# Tuning a minibinder for FliS

Our target is the flagellar secretion chaperone FliS.

Target sequence: MYQVQDGYSQYKEIDLAARTAAASPLELVLVLFSGLMDELERAKSHIEGRRFEKKAQSINKCIDILNALTSSLEFETGGELVVNLSRLYDHCVYRLYEASGELSAEKIDEVMLILSNLREGWEGLSGKLG

Starting binder: QSAEEIAFALFHFRKKGIGKLAYALELVIDGRREDPDDENREELERLARELFDALERGDWSEAVRLARRILRL

Folding the sequences together gives this model.
Amino acid sequence: MYQVQDGYSQYKEIDLAARTAAASPLELVLVLFSGLMDELERAKSHIEGRRFEKKAQSINKCIDILNALTSSLEFETGGELVVNLSRLYDHCVYRLYEASGELSAEKIDEVMLILSNLREGWEGLSGKLG
Amino acid sequence: QSAEEIAFALFHFRKKGIGKLAYALELVIDGRREDPDDENREELERLARELFDALERGDWSEAVRLARRILRL
């Protein structure tokens, strides 16, 4: 739904909110989660194939994505949801450091399960928004 | 916590947060570059350029559409 607040100094942010009110912020988060899951699968494949430099690259990308998601959150307006998201992302980062040092596909699977549950929650929410 | 409040909280990625989302998208695309499908390489790079152009314009719906195509290559 497009809003009639054109012309404000915050026009692009307001216009973006109007264009994304239907689903775009959630859909972008879902896209990022899908990409993150793909990279975690690559990391597991690299562990199993003993490609340790590529494993480090894949895990470092995952960590950087999670940290970017955390850094992008607005804590002043997001309330308890944003705090809980940031804690969950930080936990995933910690577990990925452990997985990388231990060469543990199992710990990568644990992170993937957490992120899959988050994605399912976002998908259910997206369905309610229409 | 209504779905609209959650979407609004996520949309409150601040102006500085837009750069963080772009960075996260770049990392996702970089992972796709490592996939071995050479037939899709030129399309991937074209879509990536269009995606980041859309982000610079603030065209989030176009950015989402392009990112979805990239993931399905």
């Amino acid at each position: 739904m497009y809003q009639v607040q054109d012309g404000y100094s915050q026009y692009k942010e307001i216009d973006l909110a109007a264009r994304t009110a239907a689903a775009s912020p959630l859909e972008l988060v879902l896209v990022l989660f899908s990409g993150l899951m793909d990279e975690l699968e690559r990391a597991k494949s690299h562990i199993e194939g003993r490609r340790f430099e590529k494993k480090a690259q894949s895990i470092n990308k995952c960590i950087d994505i999670l940290n970017a998601l955390t850094s992008s959150l607005e804590f002043e307006t997001g309330g308890e949801l944003v705090v809980n998201l940031s804690r969950l992302y930080d936990h995933c980062v910690y577990r990925l450091y452990e997985a990388s040092g231990e060469l543990s596909a199992e710990k990568i699977d644990e992170v993937m399960l957490i992120l899959s549950n988050l994605r399912e929650g976002w998908e259910g929410l997206s369905g309610k928004l229409g | 916590q209504s779905a609209e409040e959650i979407a609004f909280a996520l949309f409150h990625f601040r102006k500085k947060g837009i750069g963080k989302l772009a960075y996260a998208l770049e990392l996702v695309i970089d992972g796709r570059r490592e996939d071995p499908d050479d037939e899709n390489r030129e399309e991937l790079e074209r879509l990536a350029r269009e995606l980041f152009d859309a982000l610079e314009r603030g065209d989030w719906s176009e950015a989402v559409r392009l990112a979805r195509r990239i993931l399905r290559l």

The structures and binding effects here, however plausible, are computed rather than measured.

## 1. L27I + V64A

Predicted binding strength for L27I + V64A is higher than for the starting binder, so this becomes the reference, the design we build on and compare against. The pose shifts: binder residue 27 keeps target Ile65 but trades Asp64 for Lys61, while binder Ala64 only brushes target Glu27, where valine packed. We cannot credit either substitution alone.

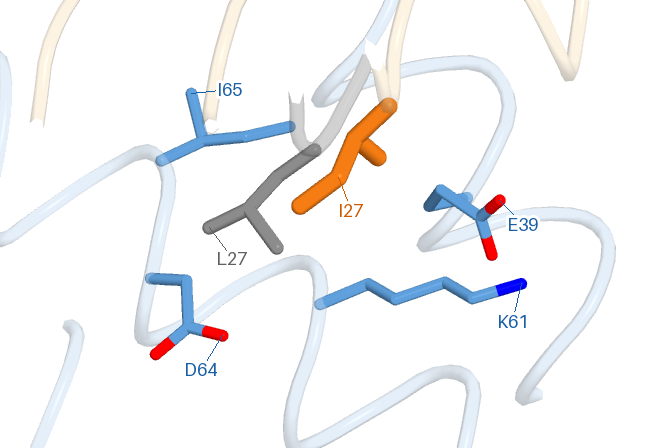
L27I near target Lys61, Asp64 and Ile65, with the old side chain gray, the new one orange and target residues blue. In every panel, a dashed line is a polar contact in that particular model; the text counts only contacts that most of the models share.

## 2. A3P

Carrying A3P, the binder is predicted to be weaker than the reference. Alanine rested against target Leu129; proline finds no lasting contact, and the pose moves. Lacking a backbone NH, proline may disturb the start of the binder's first helix. We keep alanine.

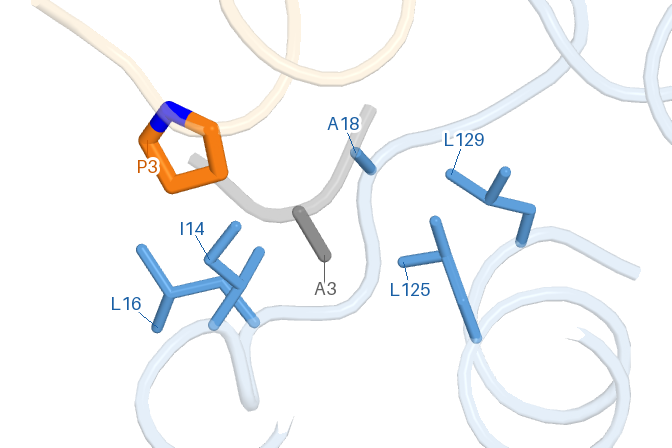
A3P, with target Leu125 and Leu129.

## 3. H12R

A quick look at H12R: it helps predicted binding. Like histidine, this loop arginine makes a backbone hydrogen bond with target Ser72 and lies against Glu74. It also adds a salt bridge to that glutamate, the likely source of the gain. Arg12 joins the reference.

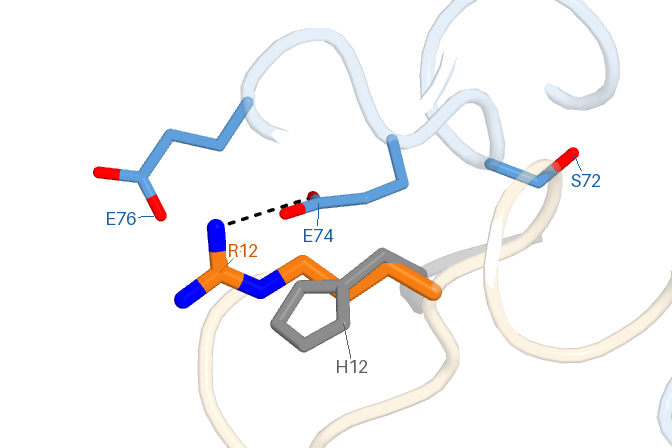
H12R, with target Ser72, Glu74 and Glu76.

## 4. R12H + V28I

As for R12H + V28I, it greatly weakens computed affinity. Histidine gives up the salt bridge to target Glu74, and binder Ile28 keeps target Leu32 but loses Gly35. Undoing the previous gain probably hurts, though isoleucine's share is unknown. We keep neither.

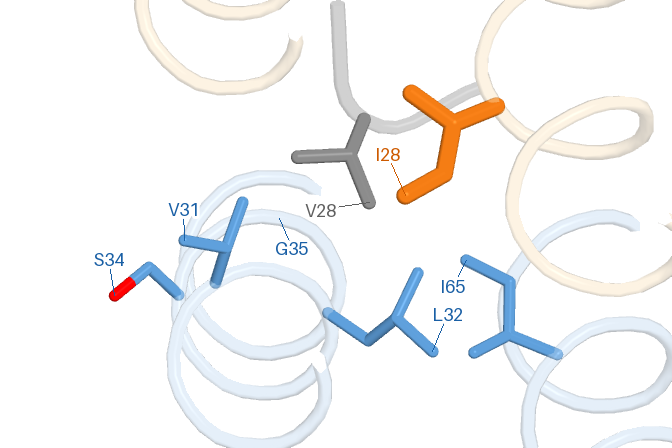
V28I, with target Leu32 and Gly35.

## 5. F11I

In the F11I variant, modelled recognition of the target is better, and we adopt it. Isoleucine lets go of target Leu73 but retains Pro25, Leu26, Val29 and Trp122. Elsewhere, binder Ile6 reaches target Leu125, and binder Arg14 forms a salt bridge with target Glu74. Perhaps a smaller hydrophobe lets the loop settle more comfortably.

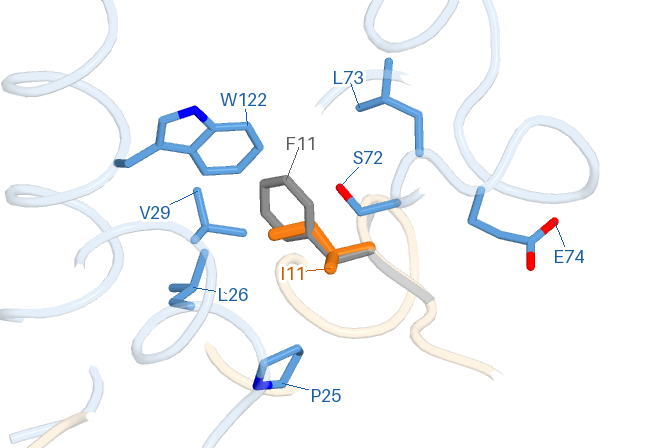
F11I, with target Pro25, Leu26, Val29, Leu73 and Trp122.

## 6. E34L

Computed binding strength for E34L is far lower than for the reference. The glutamate, in helix 2, only grazed target Arg42, and leucine holds no steady contact, so local packing hardly explains this. Glutamate may offer longer-range attraction to the target's nearby positive charges. It stays.

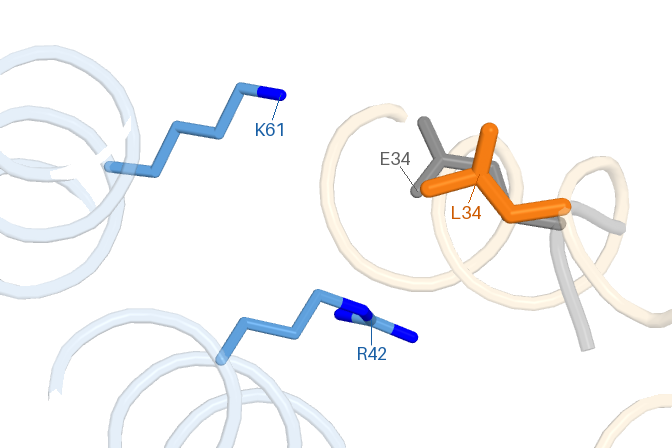
E34L, with target Arg42 and Lys61.

## 7. L10K + E34F

Carrying L10K + E34F, the binder is expected to be far weaker, so we drop both. Binder Leu10 nestled against target Leu81, Val82 and Trp122, with a backbone hydrogen bond to Glu74. In the shifted pose, lysine merely skims target Thr77 and Gly78. A charge probably suits that oily patch poorly, but binder Phe34, which finds no stable partner, may share the blame.

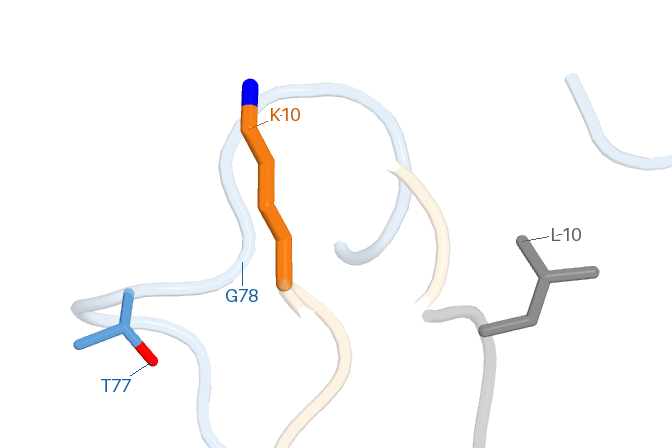
L10K, with target Thr77 and Gly78 and the old binder overlaid on the new pose.

## 8. K20H

A quick look at K20H: it badly hurts predicted binding. Lysine, in helix 2, lay along target Asn67 and Ala68 and hydrogen-bonded to Ser71. Histidine just touches Ser71, suggesting that its short, rigid side chain cannot span the same surface. The reference stands.

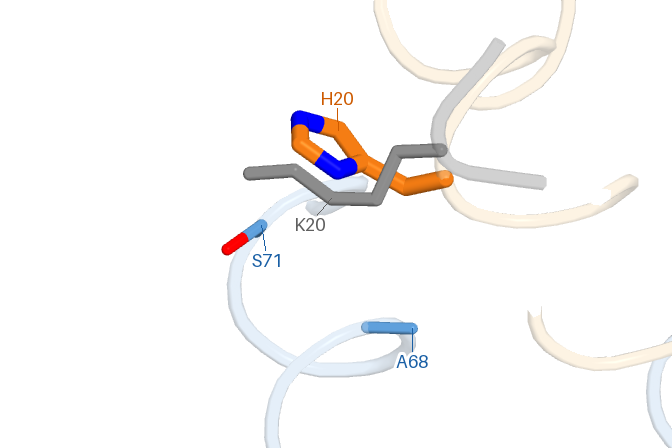
K20H, with target Ala68 and Ser71 and the old binder overlaid on the new pose.

## 9. L10F + K20R

As for L10F + K20R, it sharply weakens modelled affinity. Binder Phe10 meets target Gly78 and Leu81 but loses Val82, Trp122 and the backbone bond to Glu74. Binder Arg20 retains only target Ala68. Each substitution preserves the general chemistry, so shape may matter, though we cannot separate their effects. Neither is kept.

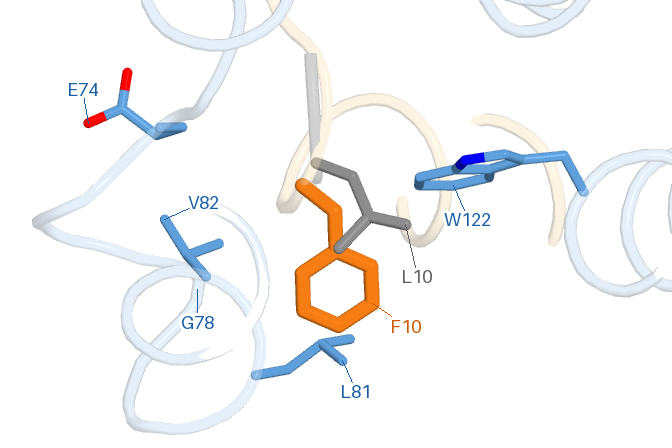
L10F, with target Gly78, Leu81, Val82 and Trp122.

## 10. Y23W + R68K

In the Y23W + R68K variant, predicted recognition is far poorer. In the reference, binder Tyr23 leans on target Asp64, while binder Arg68 contacts target Glu27 and hydrogen-bonds to the Thr20 backbone. The variant cannot be placed reliably, leaving no new contacts to explain the result. We set it aside.

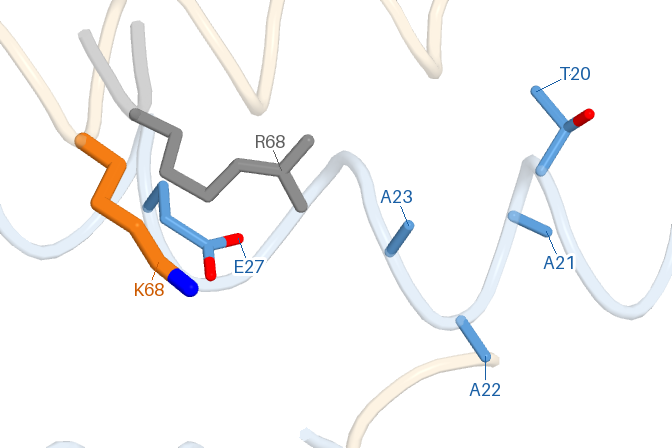
R68K, with target Thr20, Ala22 and Glu27.

## 11. K20E

Expected binding strength for K20E is far below the reference's. Glutamate touches target Ser71 but loses lysine's hydrogen bond there, along with Asn67 and Ala68. Histidine lost the same contacts, so the problem may be missing lysine's reach and amino group, beyond any charge reversal. Lysine stays.

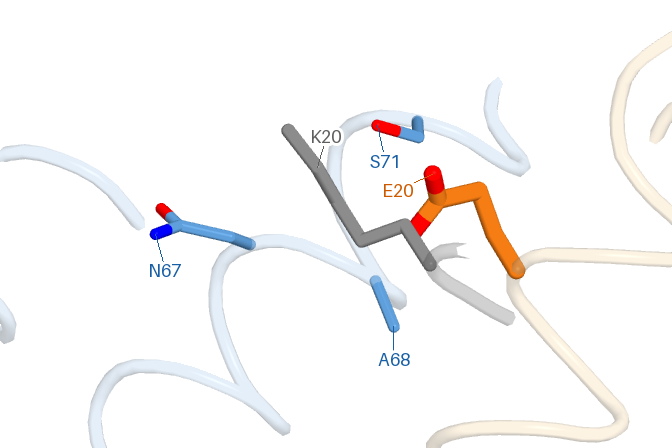
K20E, with target Asn67, Ala68 and Ser71.

## 12. F13I + Y23R

Carrying F13I + Y23R, the binder is predicted to be much weaker. Binder Phe13 covered target Pro25, Leu28, Val29 and Ser72; isoleucine holds none of them. Binder Arg23 replaces tyrosine's packing against target Asp64 with a salt bridge. Losing the Phe13 ring plausibly outweighs that bridge, but neither substitution is tested alone. We discard both.

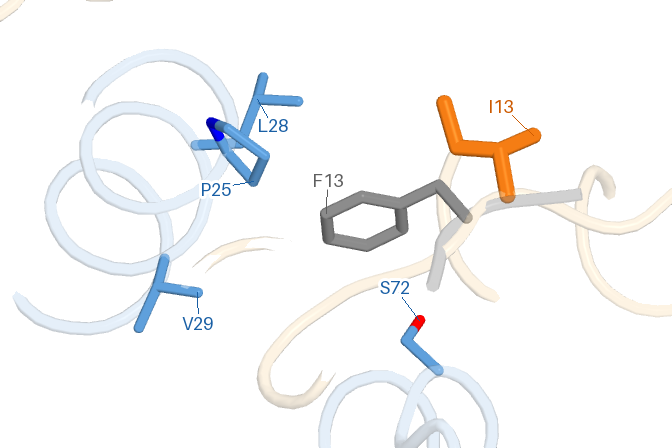
F13I, with target Pro25, Leu28, Val29 and Ser72.

## 13. A7V

A quick look at A7V: it helps computed binding. Alanine, in helix 1, reached only target Leu26, and valine adds Pro25, Leu125 and Leu129. Two extra methyl groups appear to fill hydrophobic space between two target helices. Val7 enters the reference.

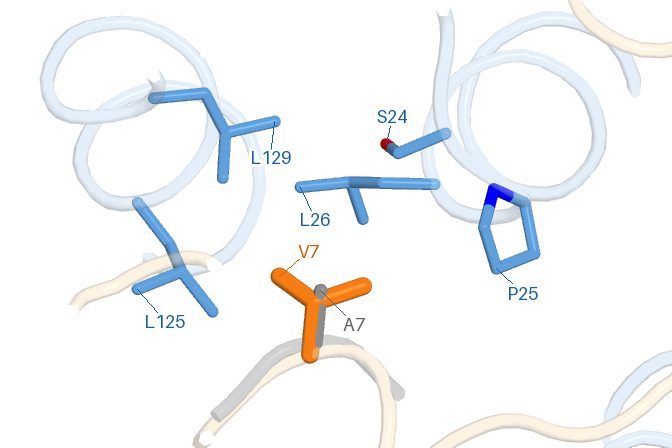
A7V, with target Pro25, Leu26, Leu125 and Leu129.

## 14. G31S

As for G31S, it greatly weakens predicted affinity. Glycine's backbone hydrogen-bonded to target Arg42; serine bonds to Glu39 and Lys61 instead. The pose shifts, and binder Phe8, Ala9 and Ile11 each lose a contact. The new bonds may come at the expense of the wider fit, and we keep glycine.

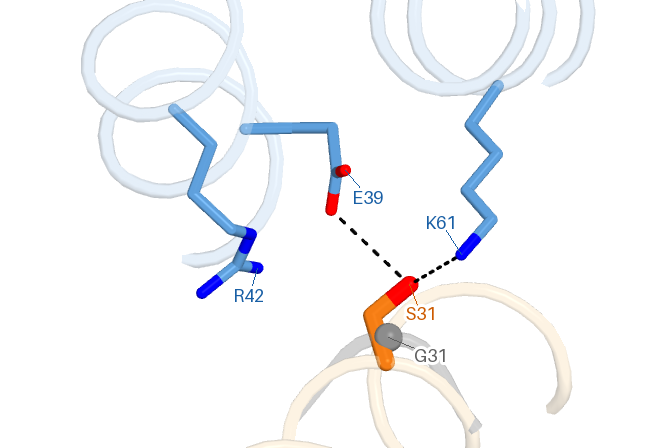
G31S, with target Glu39, Arg42 and Lys61 and the old binder overlaid on the new pose.

## 15. A3P + W60A

In the A3P + W60A variant, computed recognition is poorer. Binder Pro3 keeps target Lys128 and adds Leu129, while binder residue 60 goes from grazing target Leu28 to grazing Ala18. These contacts don't explain the decline. Adding proline or removing a bulky tryptophan might unsettle the binder's own fold. The reference is unchanged.

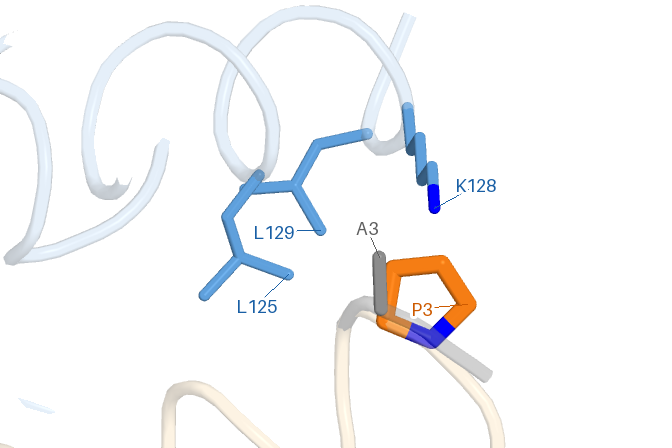
A3P, with target Leu125, Lys128 and Leu129 and the old binder overlaid on the new pose.

## 16. I11F

Modelled binding strength for I11F is lower than for the reference. Phenylalanine regains target Leu73, but binder Ile6 loses target Leu125, and binder Lys20 loses target Asn67. As design 5 suggested, the ring's extra contact may cost fit elsewhere. Isoleucine stays.

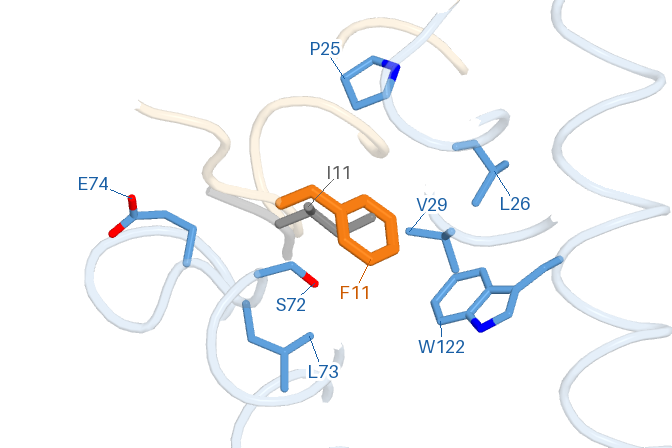
I11F, with target Leu26, Val29, Leu73 and Trp122.

## 17. I6L

Carrying I6L, the binder is predicted to bind about as well as the reference. Both side chains sit against target Leu125, which seems indifferent to where they branch. We retain isoleucine.

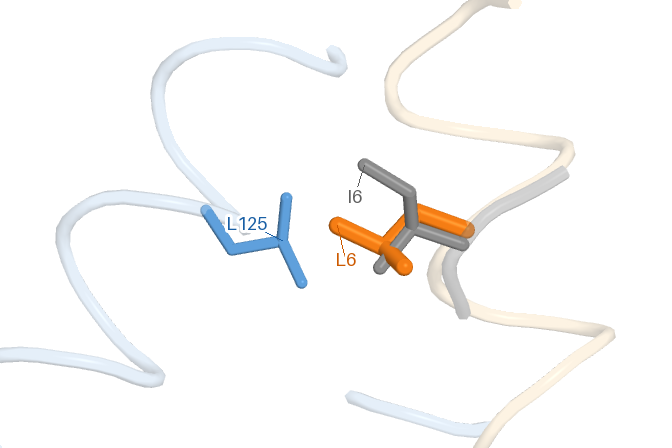
I6L, with target Leu125.

## What FliS wants from a binder

The best design carries L27I + V64A + H12R + F11I + A7V. It has a confidently modelled interface and is predicted to bind far better than the starting binder.

Final sequence: QSAEEIVFALIRFRKKGIGKLAYALEIVIDGRREDPDDENREELERLARELFDALERGDWSEAARLARRILRL

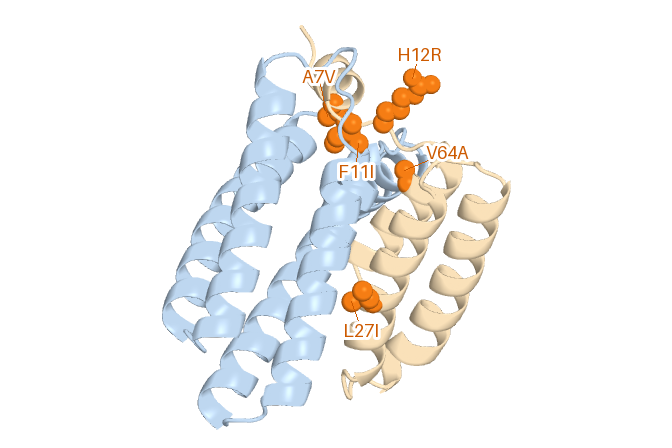
The final complex, with the target pale blue, the binder pale orange and side chains that differ from the start as orange spheres.

So what do the predictions favor? Along the binder's first helix and loop, they favor hydrophobes of matched size: Val7, Leu10, Ile11 and probably the ring of Phe13. Together these cover the target surface around Pro25, Leu26, Val29, Leu81, Trp122 and Leu125. Binder position 6 accepts isoleucine or leucine, and position 12 prefers arginine opposite target Glu74.

In the binder's second helix, they favor Lys20 reaching target Ser71, Gly31 beside target Arg42, and glutamate at 34 despite its scant contact. Binder Ile27 and Ala64 are supported only as a pair, as is keeping Tyr23 and Arg68, which face target Asp64 and Glu27.

For the binder, the predictions argue against proline at 3, phenylalanine at 11, histidine or glutamate at 20, serine at 31 and hydrophobes at 34, and less directly against charge or extra bulk at 10. They favor new contacts that leave the wider fit largely intact.